The target is a HicA family toxin from Cyanophyceae, part of a type II toxin-antitoxin system. The sequence used may be just one domain of it: MAIELNSNQQKIYDAIWDEPITRKLKFSKVDGLLSSICENRISRKGSPNVAFAHHGESWGMHRPHPDKGLKTPYIQQIRLFLIDSGLKEEIEADD

Its binding site spans several strands, nearby loops and a helix. The starting binder, a 93-residue miniprotein, meets it with its second and third helices: DNMLSAEELKVILKELKKQLIKLIDEAATKERKQELKSLLTLATDAIEKAAEPTHTPVQVMLLQSFANFLASEVASLIKEVAKDKAKAAAKNN

This is the structural model for those sequences.
């Protein structure tokens, strides 16, 4: 089943795929997007980590400072997760 | 060639899974057991992915990332479970 993004979610999703890779995309924006479209979000109280799970695939990271832009390797990991989980196909099927 | 293979990651994930099972047995509260069981499910899924006969480089990179996440969570939970047990022991004195 296809995933429909609202206008704000679409802007965040598009930013993930910017070329060259943006340095201005904050973790809080990605967190909000993935929380809304992934089957599970894992964030234990007191844990410095957060993870997302979808269709048996998982991606996690050490929680960055919320005011800072995500570093390039994390955006690359997010792209890989979107592809491998099937989220990219589900989102872009509406397009 | 410095990246771990899917087979090496499978071995690591299986070890982390064993540690999660042990922590579930040791956990003092239902809530802690549930947190550990959730991670156990994810570890089991990752092991199944690692056990597939072939992998793209993307799949191996994601397995590596998840293994790093899980190792960090297990290390933290070992300390937290020990703290919970120490609290329980203090109350029983």
């Amino acid at each position: 089943m296809a995933i429909e993004l609202n206008s704000n979610q679409q802007k965040i999703y598009d930013a993930i795929w910017d070329e060259p890779i943006t340095r201005k995309l904050k973790f809080s924006k990605v967190d909000g997007l993935l929380s809304s479209i992934c089957e599970n979000r894992i964030s234990r109280k007191g844990s410095p980590n957060v993870a997302f799970a979808h269709h048996g695939e998982s991606w996690g990271m050490h929680r960055p400072h919320p005011d800072k832009g995500l570093k390039t390797p994390y955006i690359q990991q997010i792209r890989l997760f979107l592809i491998d989980s099937g989220l990219k196909e589900e989102i872009e099927a509406d397009d | 060639d410095n990246m771990l293979s899917a087979e090496e990651l499978k071995v690591i994930l299986k070890e982390l899974k064993k540690q999660l099972i042990k922590l579930i047995d040791e956990a003092a509260t239902k809530e802690r057991k549930q947190e550990l069981k959730s991670l156990l499910t994810l570890a089991t899924d990752a092991i199944e992915k690692a056990a597939e006969p072939t992998h793209t480089p993307v799949q191996v990179m994601l397995l590596q990332s998840f293994a790093n996440f899980l190792a960090s969570e297990v290390a933290s939970l070992i300390k937290e479970v020990a703290k919970d047990k120490a609290k329980a022991a203090a109350k029983n004195n």

Nothing here is measured in a lab, so every structure and every outcome is a computed prediction. Each candidate is compared with the parent sequence, the best design up to that point, and all replacements are in the binder.

Does Glu35→Gln weaken the binder's hold? Yes, the predicted hold is reduced. Glu35, in the second helix, rests against the target's Arg44, and with glutamine the binder cannot be placed reliably. The two side chains are similar in shape, so negative charge near that arginine probably matters.

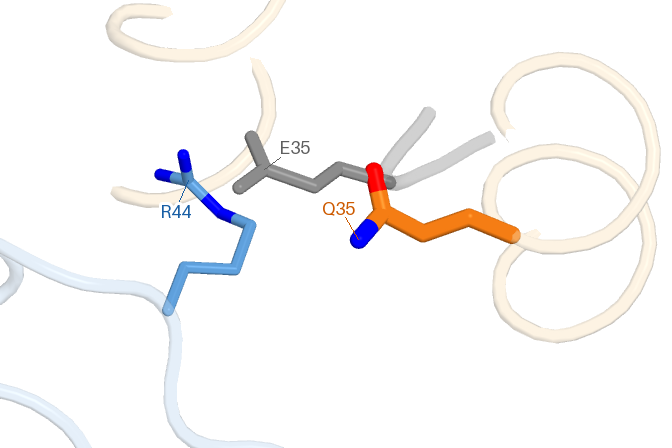
Glu35→Gln beside the target's Arg44, with the old side chain gray, the new one orange and target residues blue. Each close-up shows one of several predicted models, with close polar atoms joined by dashes; the discussion ignores those that don't recur across predictions.

Would Leu42→Met/Lys49→Leu make the binder hold more firmly? No, less firmly, by prediction. In the parent's second helix, Leu42 touches the target's Ile42 and Lys49 forms a salt bridge with its Glu57. Leucine cannot supply that charge, but the candidate's placement is uncertain and either replacement could be responsible.

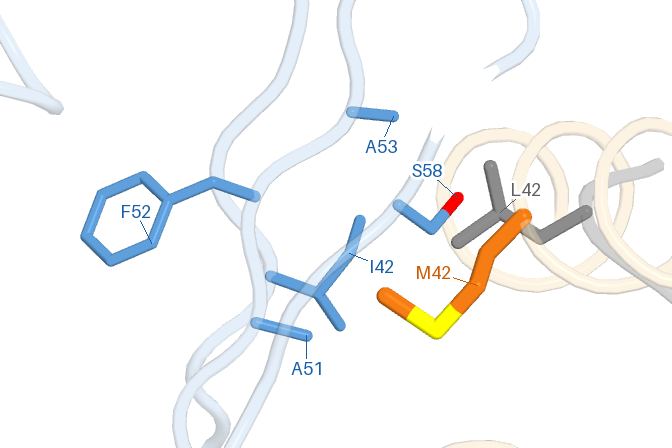
Leu42→Met near the target's Ile42, Ala51, Ala53 and Ser58.

Is Leu42→Phe/Lys49→Thr/Phe69→Tyr/Glu73→Leu a downgrade? Yes, a computed downgrade. In the parent's third helix, Phe69 lies on the target's Asn49, Ala51 and Gly60, while Glu73 pairs with its Arg44 and hydrogen-bonds to its Ser47 and Asn49. No dependable complex emerges, perhaps because the binder gives up charged partners on both helices.

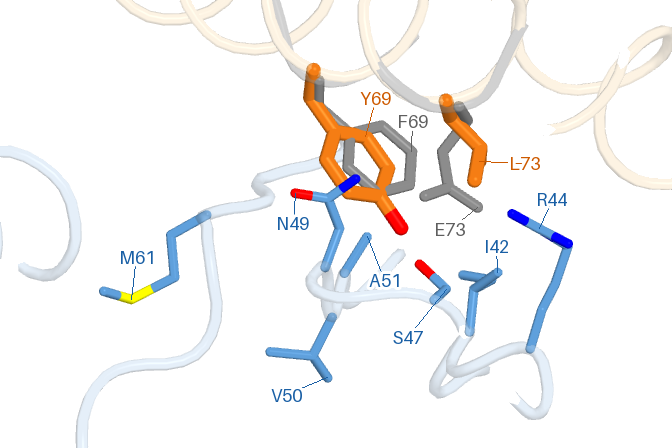
Phe69→Tyr/Glu73→Leu, overlaid on the parent's pose, near the target's Arg44, Ser47, Asn49 and Ala51.

Should we expect Lys49→Met to boost binding? No, expect a decline. Methionine keeps lysine's long reach but cannot form the salt bridge to the target's Glu57, and the binder's position becomes unclear. With no other change involved, this suggests the positive charge is what counts.

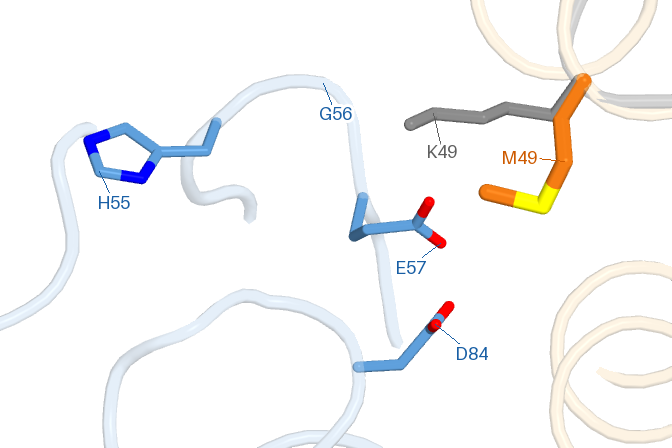
Lys49→Met, overlaid on the parent's pose, near the target's Glu57 and Asp84.

Does Ser72→Pro/Ser76→Lys loosen the grip? Yes, the modelled grip is looser. The parent's Ser72 and Ser76 hydrogen-bond to the target's Asn49 and Arg44, respectively, whereas this candidate finds no settled position. Proline may disrupt the third helix, and lysine may repel the arginine.

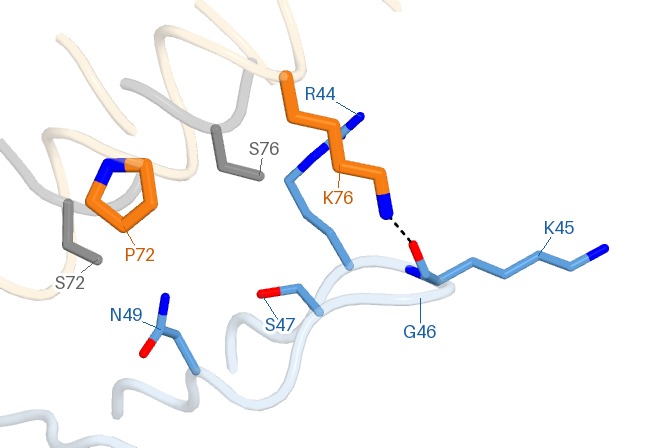
Ser72→Pro/Ser76→Lys near the target's Arg44, Ser47 and Asn49.

With Glu73→Arg, would the binder hold on more firmly? No, it is predicted to hold less firmly. The glutamate that engages the target's Arg44, Ser47 and Asn49 becomes a positive side chain, and no convincing arrangement remains. An attraction to Arg44 has probably turned into a repulsion.

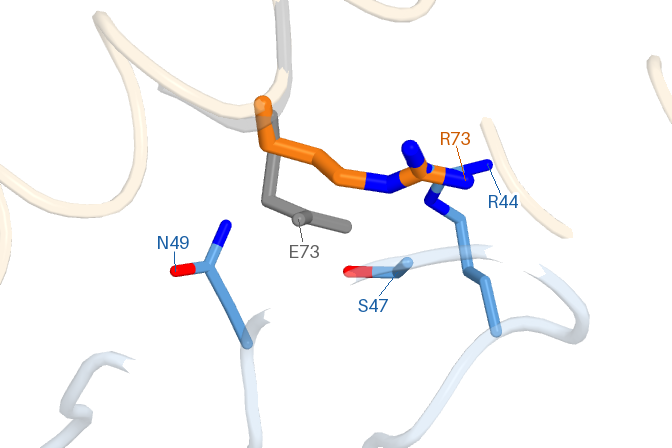
Glu73→Arg, overlaid on the parent's pose, beside the target's Arg44, Ser47 and Asn49.

Should Val58→Phe/Leu77→Asp count as a step down? Yes, a predicted step down. The parent's Val58 sits against the target's Leu80, and Leu77 against its Arg44. Phenylalanine may crowd the first spot and aspartate gives up nonpolar contact at the second, though the fit is too uncertain to tell.

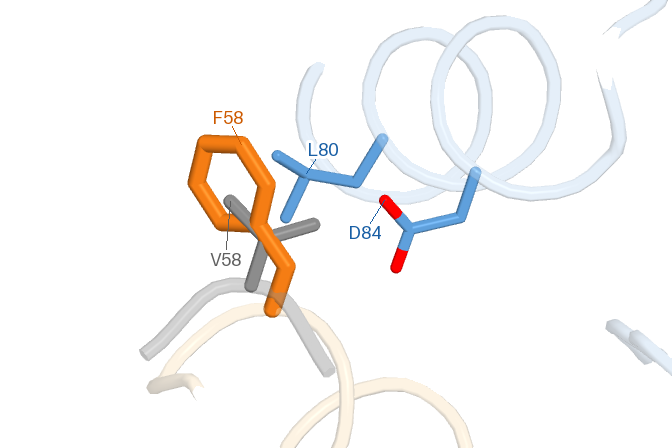
Val58→Phe near the target's Leu80 and Asp84.

Is Arg32→Gln/Glu73→Lys likely to improve binding? No, a decline is predicted, with no trustworthy placement. Removing the binder's Arg32 takes a like charge away from the target's Arg44, but Lys73 introduces another and sacrifices a salt bridge. That echoes the arginine result at position 73 and leaves the effect of Gln32 unknown.

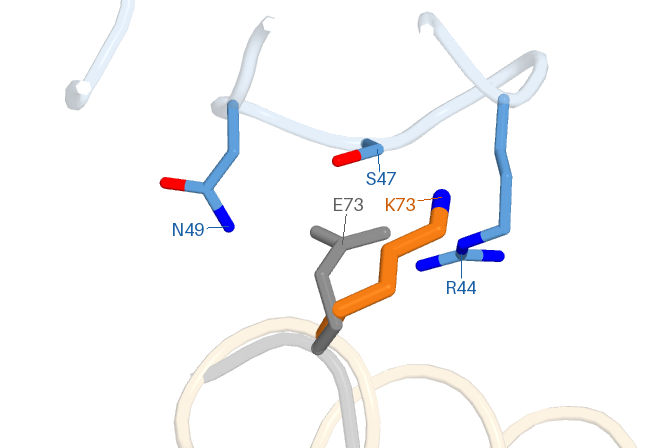
Glu73→Lys, overlaid on the parent's pose, beside the target's Arg44, Ser47 and Asn49.

Does Glu52→Arg/Ser65→Thr reduce the hold? No, the predicted hold becomes far firmer. In the third helix, Ser65 only grazes the target's Trp59, Gly60 and Gln77, while Thr65 packs against its Met61 and hydrogen-bonds to Gln77. Threonine's extra methyl group plausibly fills space while its hydroxyl stays available. The binder also gains contacts along the target's helix, although its Phe66 leaves the target's Ser58.

Binder position 52, in a loop, makes no lasting contact before or after. Still, its charge reversal could contribute, so the credit cannot be divided. This candidate becomes the parent sequence.

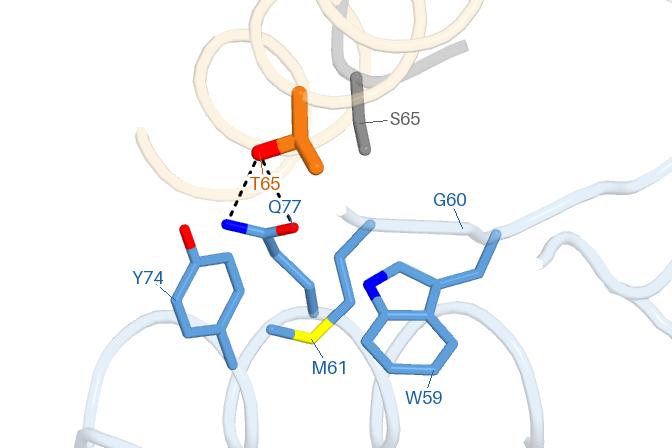
Ser65→Thr among the target's Trp59, Gly60, Met61, Tyr74 and Gln77.

Would Phe69→Glu/Ser76→Trp give a firmer hold? No, a much weaker one is predicted, and the binder has no clear resting place. Glutamate puts a charge where Phe69 covers the target's Asn49 and Ala51. Tryptophan puts a bulky ring where Ser76 hydrogen-bonds to its Arg44. Either could be costly.

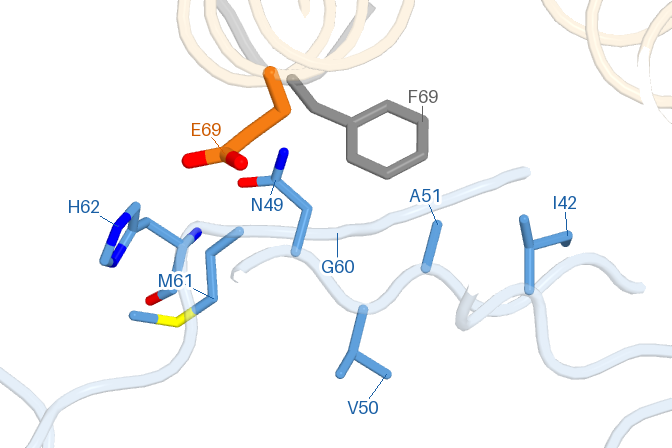
Phe69→Glu, overlaid on the parent's pose, near the target's Asn49, Val50, Ala51 and Gly60.

Is Ser38→Gln a downgrade from the parent sequence? No, a computed upgrade. Ser38, in the second helix, has no consistent partner, while glutamine lies against the target's Ile42. The added length probably bridges a gap, and the replacement is carried forward.

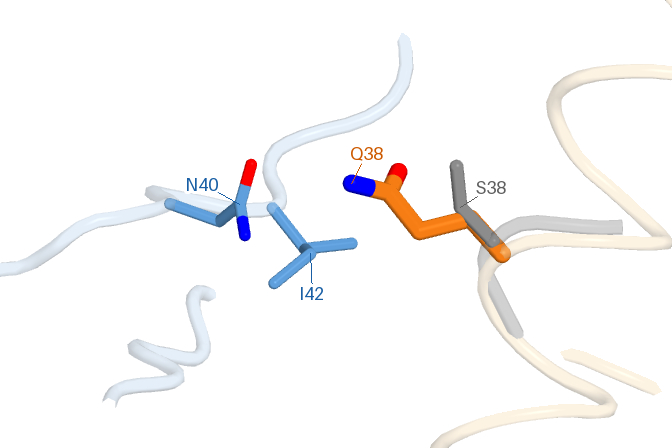
Ser38→Gln near the target's Asn40 and Ile42.

Should we expect a boost from Leu42→Gln/Phe69→Tyr/Glu73→Pro/Leu77→Ile? No, expect a steep decline. These positions contact the target's Ile42, Arg44, Asn49 and Ala51 in the parent, but the candidate cannot be positioned with confidence. Proline removes Glu73's polar bonds and may kink the helix, though the other replacements could share the blame.

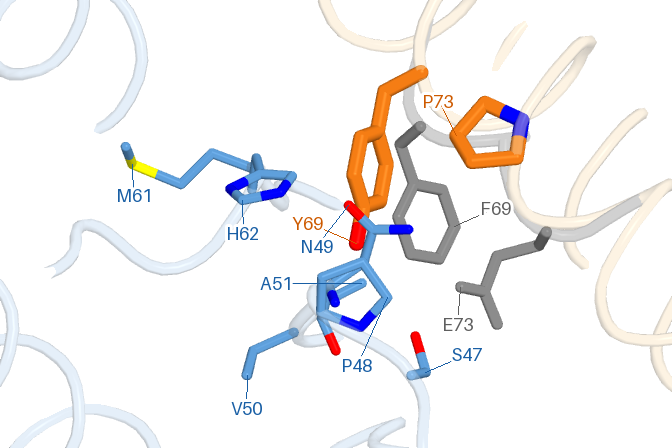
Phe69→Tyr/Glu73→Pro, overlaid on the parent's pose, near the target's Ser47, Asn49, Val50 and Ala51.

Does Ala46→Asn/Leu62→Tyr weaken the hold? No, the modelled hold grows firmer. Ala46 has no regular contact, whereas Asn46 hydrogen-bonds to the target's Ser58. Tyr62 keeps leucine's contacts with the target's Gln77 and Leu80, extends to its Ser58, Trp59 and Phe81, and hydrogen-bonds to the Ser58 backbone. A ring tipped with a hydroxyl seems to suit this partly nonpolar site.

The binder's Lys49 also shifts, losing its bond to the target's Gly56 backbone and gaining a salt bridge with Asp84. Both replacements join the parent sequence, with their separate effects unknown.

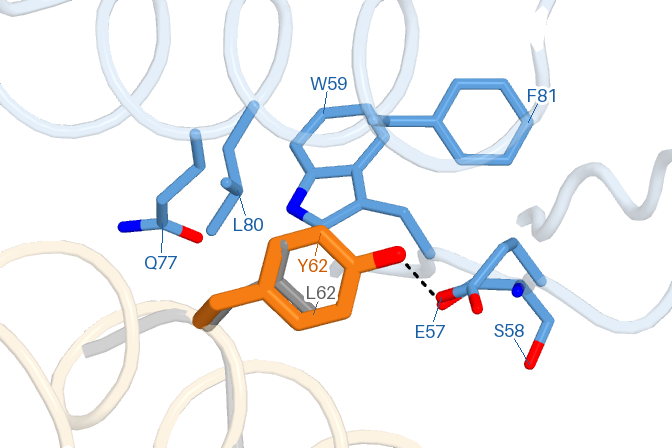
Leu62→Tyr among the target's Ser58, Trp59, Gln77, Leu80 and Phe81.

With Phe69→Leu/Leu77→Ser, would the binder hold more tightly? No, far less tightly, by prediction. Leu69 retains the target's Asn49, Gly60 and Met61 but loses Val50 and Ala51, and Ser77 hardly reaches its Arg44. Farther off, the binder's Asn46 loses its bond to Ser58, and its Lys49 the bridge to Asp84. The smaller side chains seem to leave the interface underfilled.

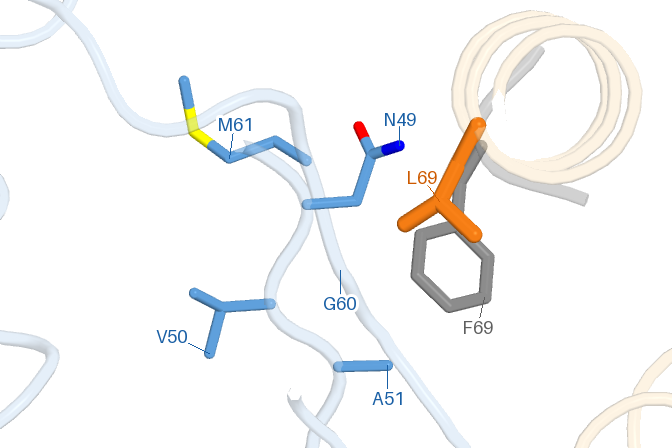
Phe69→Leu over the target's Asn49, Val50, Ala51, Gly60 and Met61.

Does Leu42→Gly/Lys49→Pro/Tyr62→Asn/Glu80→Leu rank below the parent sequence? Yes, far below in the predictions, with no credible complex. It removes the side chain touching the target's Ile42, the ring against its Trp59 and Phe81, and salt bridges to its Glu57, Asp84 and Arg44. Glycine and proline may also destabilize the second helix.

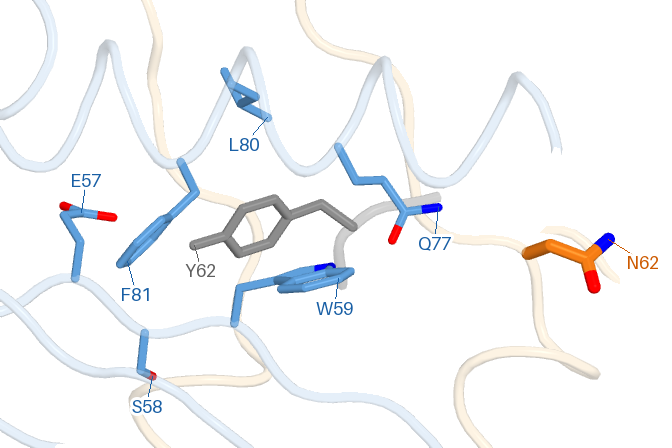
Tyr62→Asn, overlaid on the parent's pose, near the target's Ser58, Trp59, Leu80 and Phe81.

Should Asp1→Ser/Asp25→Gly/Leu40→Val/Lys49→Arg boost binding? Yes, a boost is predicted. Binder positions 1, 25 and 40 make no sustained contact with the target, and Arg49 keeps lysine's salt bridges to its Glu57 and Asp84. Elsewhere, the binder's Asn46 gains a bond to the target's Ser58 backbone, and its Thr65 and Phe66 settle against Trp59. The contacts do not reveal which replacement helps, and all are kept.

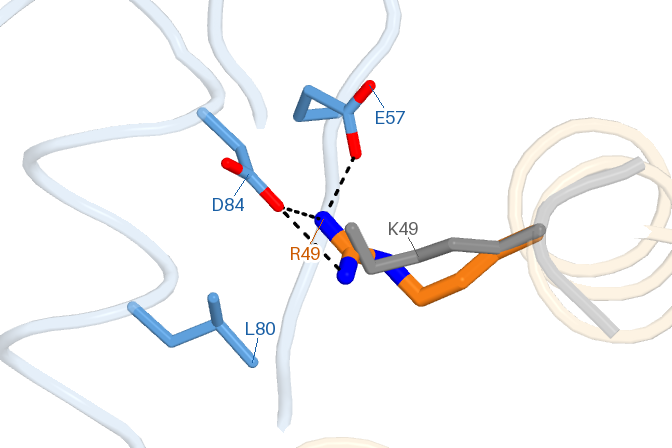
Lys49→Arg near the target's Glu57, Leu80 and Asp84.

That candidate is the best overall, with a confidently modelled interface and a predicted hold far better than the starting design's: SNMLSAEELKVILKELKKQLIKLIGEAATKERKQELKQLVTLATDNIERAARPTHTPVQVMYLQTFANFLASEVASLIKEVAKDKAKAAAKNN

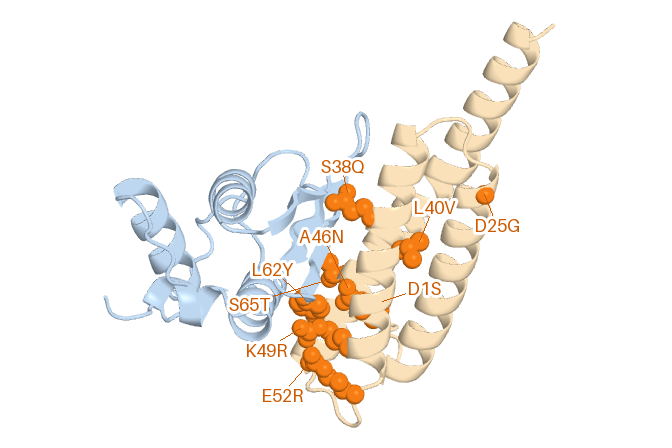
The final complex, with the target pale blue, the binder pale orange and side chains that differ from the start as orange spheres.

So what does this target want? The predictions favor complementary charges at both ends of the site. Around the target's Arg44, that means glutamates at binder positions 35, 73 and 80, with the first two supported by single replacements. Facing its Glu57 and Asp84, it means lysine or arginine at binder position 49, joined in the final model by Arg52.

In between, the predictions favor a well-filled surface: the binder's Phe69 over the target's Val50 and Ala51, Tyr62 against Trp59 and Phe81, Gln38 and Leu42 against Ile42, and Leu77 along Arg44. The binder's Asn46, Thr65 and Ser72 add hydrogen bonds to the target's Ser58, Gln77 and Asn49, respectively. Much of this evidence comes from combined replacements, so individual contributions remain uncertain.

In the binder, the predictions argue against a positive charge at position 73, an uncharged side chain at 49, smaller residues at 69 and 77, and prolines within the contacting helices.